Reading the interface of a minibinder for a DUF1851 domain-containing protein

The target is a DUF1851 domain-containing protein, modelled with this sequence: MSLKPTWADLIIEGFDPEDTTWCLSRWTWLVSGPVSPVFLSKFGDWFLRRPDGTVQRLDILEGTLTTVASSPDALQVHLNEREWQEAHLRSPLVHELYLQGKVPGQGQCYAVAPPPVLGGRLEADSILVLDIPVWQNICVQSLHQAAERSRKRWWLFWRR

The starting design is a 64-residue minibinder: MKLTLYINATPEEAEKYRKALIEVFGVKDKKKLKVLTDSVAKGKAVYNEADEDGSVAIYPEDER

The predicted pose of the binder on its target:
């Protein structure tokens, strides 16, 4: 058993291309323009390379898209940095889950019960293992509907 | 918050969603479990809304 997990233990590579295409098609309301998927976090967040070489992280729990590396070479350097791993791969939580024997199998990722948009907390006791496409669909629909509900209430408020 | 998931799936895929919804949303109510089970038998599952304690109301969309 490794006493110090590497960044390879913090990501999911080689996820099925057809499932990747399906999953990313669900996110077109947030992610526009051409992207090349590089890998996922153990929580199903997408790391996406743009034509200009920047890499963006799609946080599927929060519904945000942020640039996290200026180039593929910078990404490779960042993958070995502890603080970057903690910030973008949730490494302390992943390590805790591993020690509890919660390890995603082929095509699976960690999921949060309930989703944070519905009040769930990102803690080991609240983490399950689900198939990646199932978790993606739950997340994207939860975030999209929550965003529409908030926009509707905000709109009604401003009309007064 | 009311949340409706539309699952156009094979029976096998629908079963994966049934299990996931039960675990993710803590579905414990016997009536809600029956609604979810009946939806899976038809190849559909609908998540409708979560209560304040994390329980969910699940209804087949075509039976609402």
């Amino acid at each position: 058993m490794s006493l110090k997990p590497t960044w390879a233990d913090l990501i999911i590579e080689g996820f099925d291309p057809e499932d990747t295409t399906w999953c990313l098609s669900r996110w077109t309301w947030l992610v526009s323009g051409p992207v090349s998927p590089v890998f996922l976090s153990k929580f199903g967040d997408w790391f996406l390379r743009r034509p200009d070489g920047t890499v963006q992280r799609l946080d599927i729990l929060e519904g945000t898209l942020t640039t996290v590396a200026s180039s593929p070479d910078a990404l490779q350097v960042h993958l070995n940095e502890r603080e970057w791993q903690e910030a973008h791969l949730r490494s302390p939580l992943v390590h805790e889950l591993y020690l509890q024997g919660k390890v995603p199998g082929q095509g699976q990722c960690y999921a949060v019960a309930p989703p944070p948009v519905l009040g769930g907390r990102l803690e080991a006791d609240s983490i399950l293992v689900l198939d990646i496409p199932v978790w993606q669909n739950i997340c994207v629909q939860s975030l999209h509907q929550a965003a529409e509900r908030s926009r509707k209430r905000w709109w009604l408020f401003w009309r007064r | 918050m009311k949340l409706t998931l539309y699952i156009n799936a094979t029976p096998e895929e629908a079963e994966k969603y049934r299990k996931a919804l039960i675990e993710v949303f803590g579905v414990k109510d016997k009536k809600k479990l029956k609604v979810l089970t009946d939806s899976v038998a038809k190849g559909k599952a609908v998540y409708n809304e979560a209560d304040e304690d994390g329980s969910v109301a699940i209804y087949p969309e075509d039976e609402r």

The site combines a target helix bearing Val134, Asn137, Ile138, Gln141 and Gln145, a strand running from Leu128 to Asp131, and a loop bearing Pro115 and Leu118. The binder lays its first strand along the target helix, while its first helix reaches all three elements. Every structure and binding effect described here is computed, with none measured. Each step alters the current lead, meaning the best design so far.

Step 1 makes two substitutions in the binder's first strand, L3F and L5V. Leu3 rests against target Leu118, Ser142 and Gln145, and Leu5 against target Gln141. The pair is predicted to impair binding. The variant cannot be placed reliably, so its contacts are unknown. A bulkier ring or a shorter branched chain may fit less well than leucine, but the two effects cannot be separated.

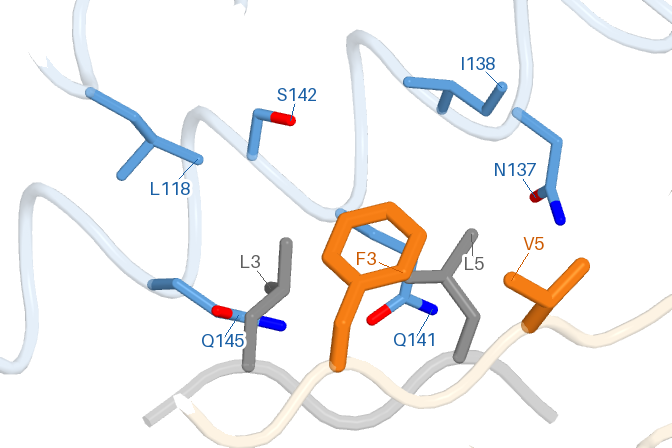
L3F and L5V are shown with old side chains in gray, new ones in orange, and target residues, including Leu118, Gln141 and Gln145, in blue. Dashes in these pictures mark polar contacts in a single prediction; only those that persist from model to model count as bonds in the text.

Step 2 combines K2E with A20T. Binder Lys2 only grazes target Gln145 and Arg149, while Ala20, in the first helix, sits against target Leu130. The result is computed to be strongly unfavorable, and no dependable pose emerges. Threonine may bring unwanted polarity to a hydrophobic patch, although the charge reversal could also contribute.

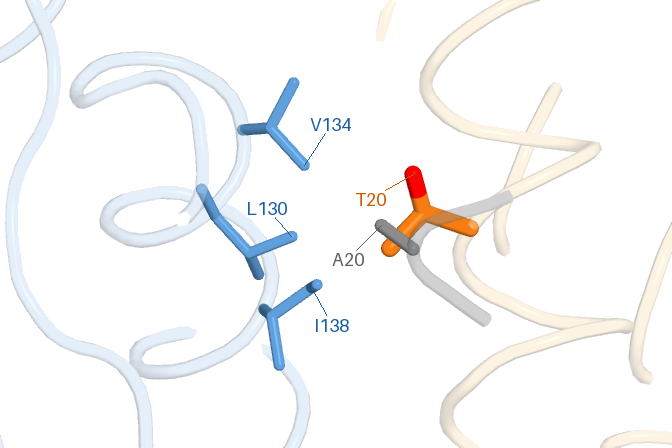
A20T is shown with target Leu130, Val134 and Ile138.

Step 3 tries A41K in the binder's second helix, where Ala41 has no lasting contact with the target. This substitution is predicted to improve binding and is carried forward in the current lead. Lys41 makes no lasting contact either, so the interface does not explain the gain.

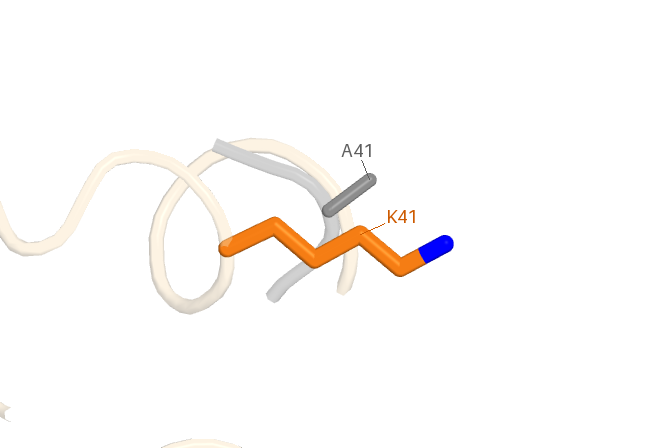
A41K is shown with no target residue close enough to draw.

Step 4 pairs T4I with E63Q. Binder Thr4 hydrogen bonds through its backbone to target Gln145, and Glu63 lies in a loop with no regular target partner. Together they are computed to be unfavorable. Ile4 keeps the bond, which needs no particular side chain, and Gln63 stays unengaged. However, binder Met1 loses target Ala146 and binder Leu3 loses target Ser142, suggesting that the start of the chain sits less snugly.

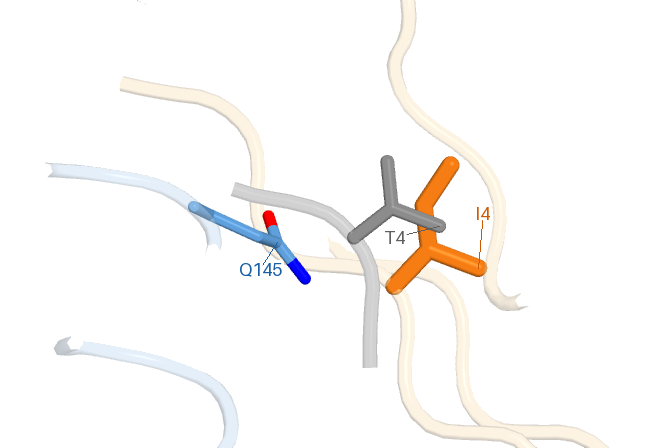
T4I appears beside target Gln145.

Step 5 introduces K32Y at a second-helix position that does not engage the target. Predicted binding is essentially unchanged, and the current lead keeps Lys32. The tyrosine finds no steady partner, which probably leaves its ring little to contribute.

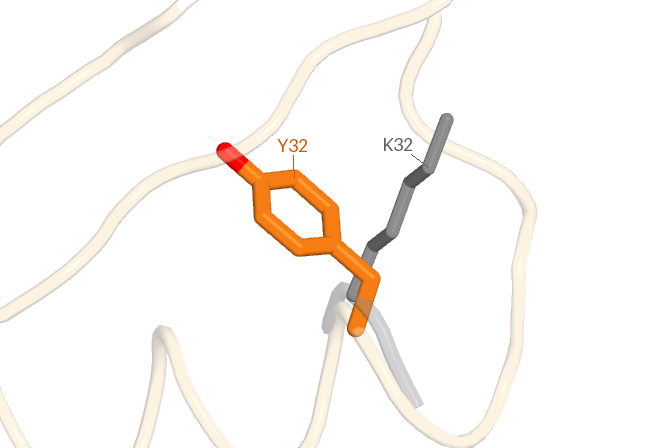
K32Y is shown without target residues, none being near enough.

Step 6 removes two hydroxyl groups with Y6F and Y17F. Binder Tyr6 makes a backbone hydrogen bond to target Gln141, while Tyr17 leans on target Val134 and Asn137 and hydrogen bonds to the latter. The change is predicted to impair binding severely, and it leaves no trustworthy pose. Phenylalanine can still bond through its backbone but has no hydroxyl to offer Asn137. That makes position 17 a plausible cause, though it is not tested alone.

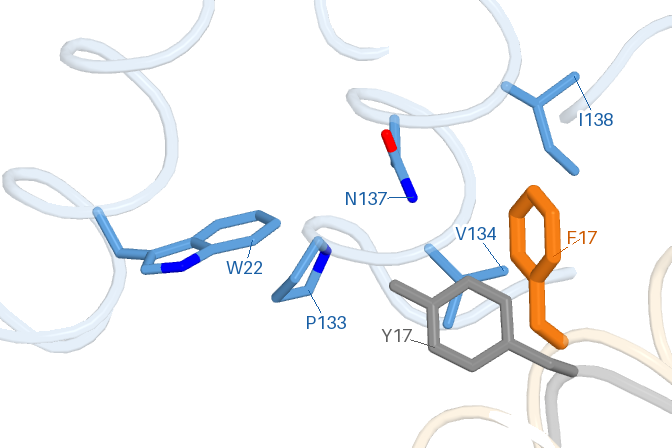
Y17F is shown among target residues including Pro133, Val134 and Asn137.

Step 7 makes L5D and A50Y. Binder Leu5 lies against target Gln141, and Ala50, in the second strand, just brushes target Leu118. This pair is computed to be highly unfavorable, with the binder's placement uncertain. Burying a charged aspartate could be costly, and tyrosine may need more room than alanine leaves.

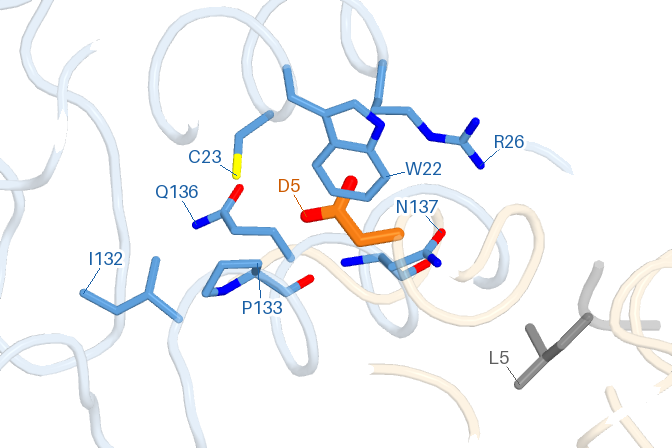
The L5D variant is laid onto the earlier design's pose, with target Trp22, Arg26, Gln136 and Asn137 among the residues drawn.

Step 8 brings together M1T and K16N. Binder Met1 touches target Val117, Leu118 and Ala146, and Lys16 forms a salt bridge with target Asp131. The substitutions are predicted to impair binding greatly. No reliable pose is available, but threonine lacks methionine's hydrophobic reach and neutral asparagine cannot form a salt bridge. Either loss could matter.

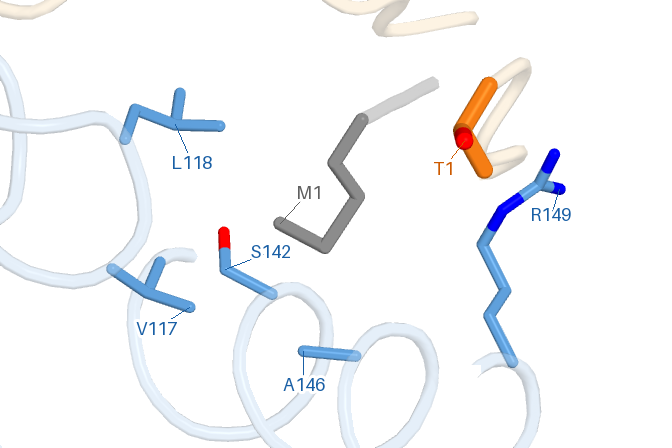
The M1T variant is laid onto the earlier design's pose, near target Val117, Leu118, Ala146 and Arg149.

Step 9 returns to T4I, now with L36F. Binder Thr4 has its backbone bond to target Gln145, whereas Leu36, in the second helix, has no stable target contact. The combination is computed to be unfavorable. Ile4 preserves the bond and Phe36 gains no partner. Binder Met1 again loses target Ala146, which may reflect a small change in how the strand sits.

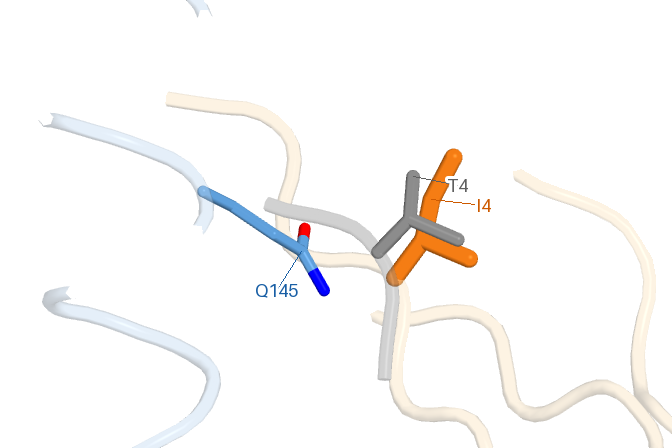
T4I is drawn with target Gln145.

Step 10 tests L36F alone, replacing the same noncontacting leucine. It is predicted to impair binding. Phe36 remains off the interface, and binder Tyr17 even gains a hydrogen bond to the backbone of target Pro133. The contacts do not account for the decline, and they show that an added bond need not mean a better design.

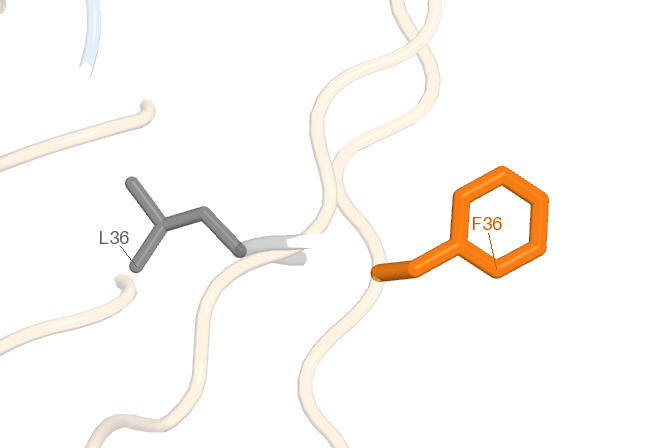
L36F is shown with the old binder laid onto the new pose and no target residue in range.

Step 11 makes K30E in the second helix and N48F in the second strand. Neither original residue holds a contact with the target. The pair is predicted to improve binding greatly, and both substitutions join A41K in the current lead. The new side chains also lack steady target contacts, but the interface adjusts elsewhere. Binder Lys19 gains a hydrogen bond to the backbone of target Val129, and binder Lys16 settles against its salt-bridge partner, Asp131. Binder Met1 trades target Leu118 for Gln145, and binder Tyr17 loses its packing against target Asn137 while keeping the hydrogen bond. An indirect effect through the binder's fold or charge is possible, and neither substitution can take the credit alone.

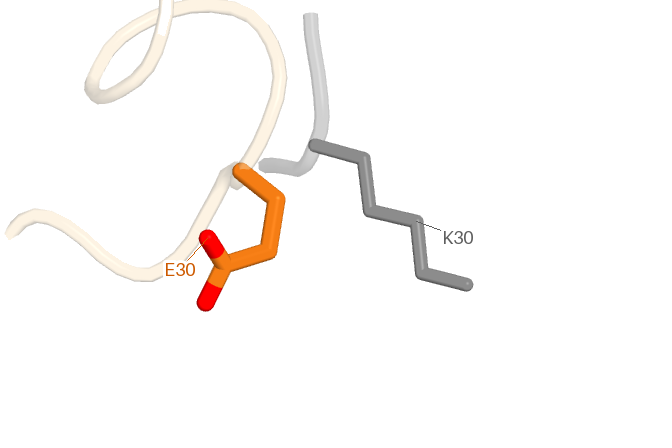
K30E is shown with the old binder laid onto the new pose and no target residue near enough to include.

Step 12 places E23V in the first helix, where Glu23 rests on target Leu128. The substitution is computed to be roughly neutral and is not kept. Val23 still touches Leu128, suggesting that this contact needs some hydrocarbon surface more than a charge. Elsewhere, binder Met1 gains target Val117, while binder Lys19 and Val24 lose target Leu130 and Leu128, respectively.

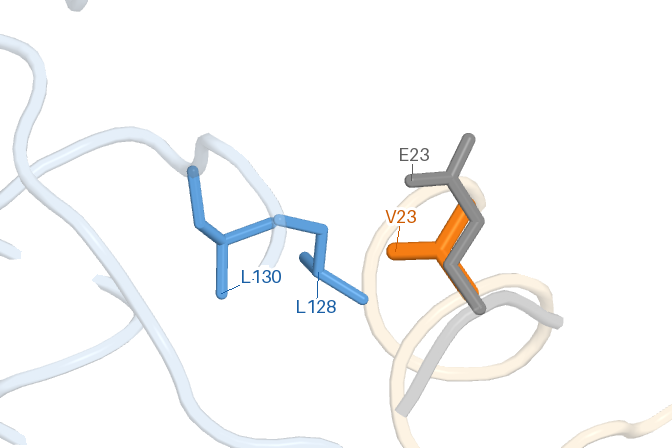
E23V appears with target Leu128 and Leu130.

Step 13 alters the first strand with L3N and Y6S. Binder Leu3 nestles against target Leu118 and Ser142, and Tyr6 has its backbone bond to target Gln141. A large impairment of binding is predicted. The pose shifts, with Asn3 meeting target His144 and Ser6 only skimming target Asn137. Binder Leu5 picks up target Asn137, and binder Met1 leaves target Gln145 and Ala146. The polar replacements seem unable to hold the strand in its former place along the helix.

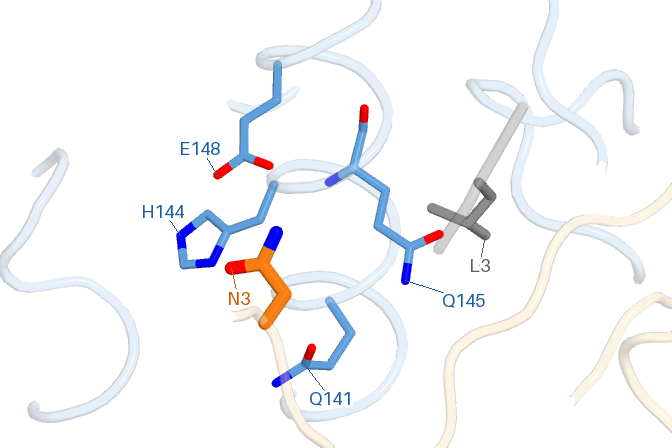
L3N is shown with the old binder laid onto the new pose, beside target Gln141, His144, Gln145 and Glu148.

Step 14 applies Y17M and A20F. Binder Tyr17 contacts target Val134 and hydrogen bonds to target Asn137, while Ala20 meets target Leu130. The outcome is computed to be strongly unfavorable. Met17 scarcely reaches Val134, and Phe20 lies against target Val134 and Ile138 instead of Leu130. Contacts appear with target Val117 and Ala113, but binder Lys19 loses its bond to target Val129, and binder Met1 loses target Gln145 and Ala146. As in steps 2 and 6, a larger residue at 20 or a missing hydroxyl at 17 may be responsible.

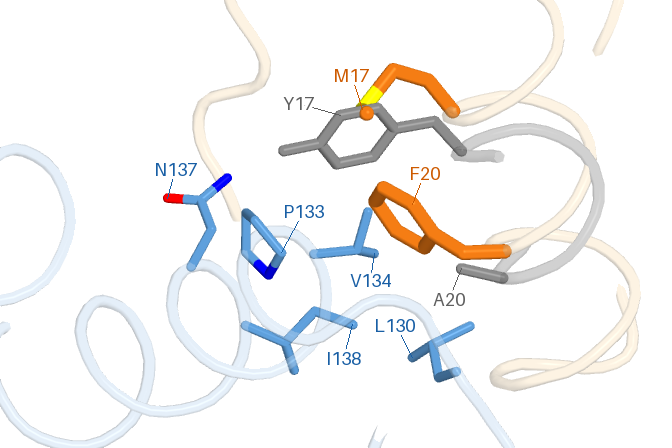
Y17M and A20F are shown with target Leu130, Pro133, Val134, Asn137 and Ile138.

Step 15 combines E23N and F25W. Binder Glu23 touches target Leu128, and Phe25 fits against target Pro115, Leu118 and Ile138. These substitutions are predicted to impair binding. Asn23 makes only glancing contact with target Ala113 and Leu128, and Trp25 keeps Pro115 and Ile138 but loses Leu118. Although binder Met1 and Val24 find new partners, Val24 loses target Trp135 and binder Lys19 loses target Val129 and Leu130. The larger ring, the shorter residue at 23, or both may unsettle the first helix.

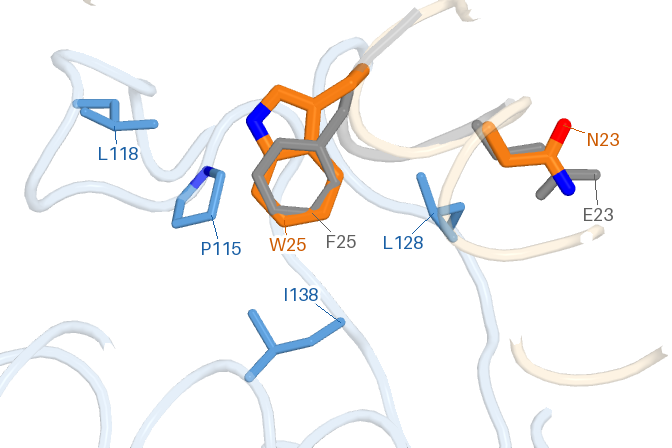
F25W and E23N are drawn with target Pro115, Leu118, Leu128 and Ile138.

Step 16 repeats T4I with L36F, now on the current lead containing K30E and N48F. Binder Thr4 still bonds through its backbone to target Gln145, and Leu36 still has no steady partner. Binding is predicted to stay about the same, and the pair is not adopted. Ile4 retains the bond and Phe36 stays unengaged, while binder Val24 gains target Leu130 and binder Met1 loses target Gln145. The contrast with step 9 suggests that the cost of a substitution depends on the surrounding sequence.

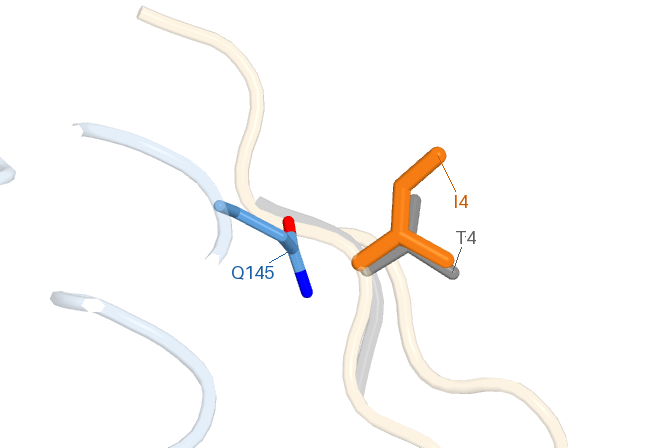
T4I is shown next to target Gln145.

The best design overall comes from step 11. It carries K30E, A41K and N48F, has a confidently modelled interface, and is predicted to bind far better than the start.

Its sequence is: MKLTLYINATPEEAEKYRKALIEVFGVKDEKKLKVLTDSVKKGKAVYFEADEDGSVAIYPEDER

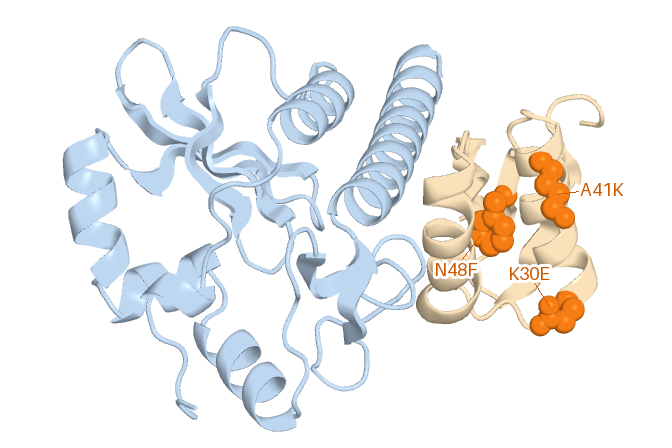
The final complex is shown with the target in pale blue, the binder in pale orange, and the side chains changed by K30E, A41K and N48F as orange spheres.

For this target, the predictions favor an interface carried by the binder's first strand and first helix. At the start of the chain, they favor hydrophobic Met1, Leu3 and Leu5, with backbone hydrogen bonds from positions 4 and 6 to target Gln145 and Gln141. In the helix, they favor a positive charge at 16 for target Asp131, tyrosine at 17 for target Val134 and Asn137, lysine at 19 for the backbone of target Val129, and a small residue at 20 against target Leu130. Hydrophobic Val24 and Phe25 cover the patch around target Pro115, while position 23 accepts glutamate or valine.

The predictions argue against polar replacements at 3 and 5, extra bulk at 3, 20, 25 or 36, and loss of the charge at 16 or the hydroxyl at 17, although most of this evidence comes from paired substitutions. They favor preserving the contact face and seeking gains at positions off it, such as 30, 41 and 48.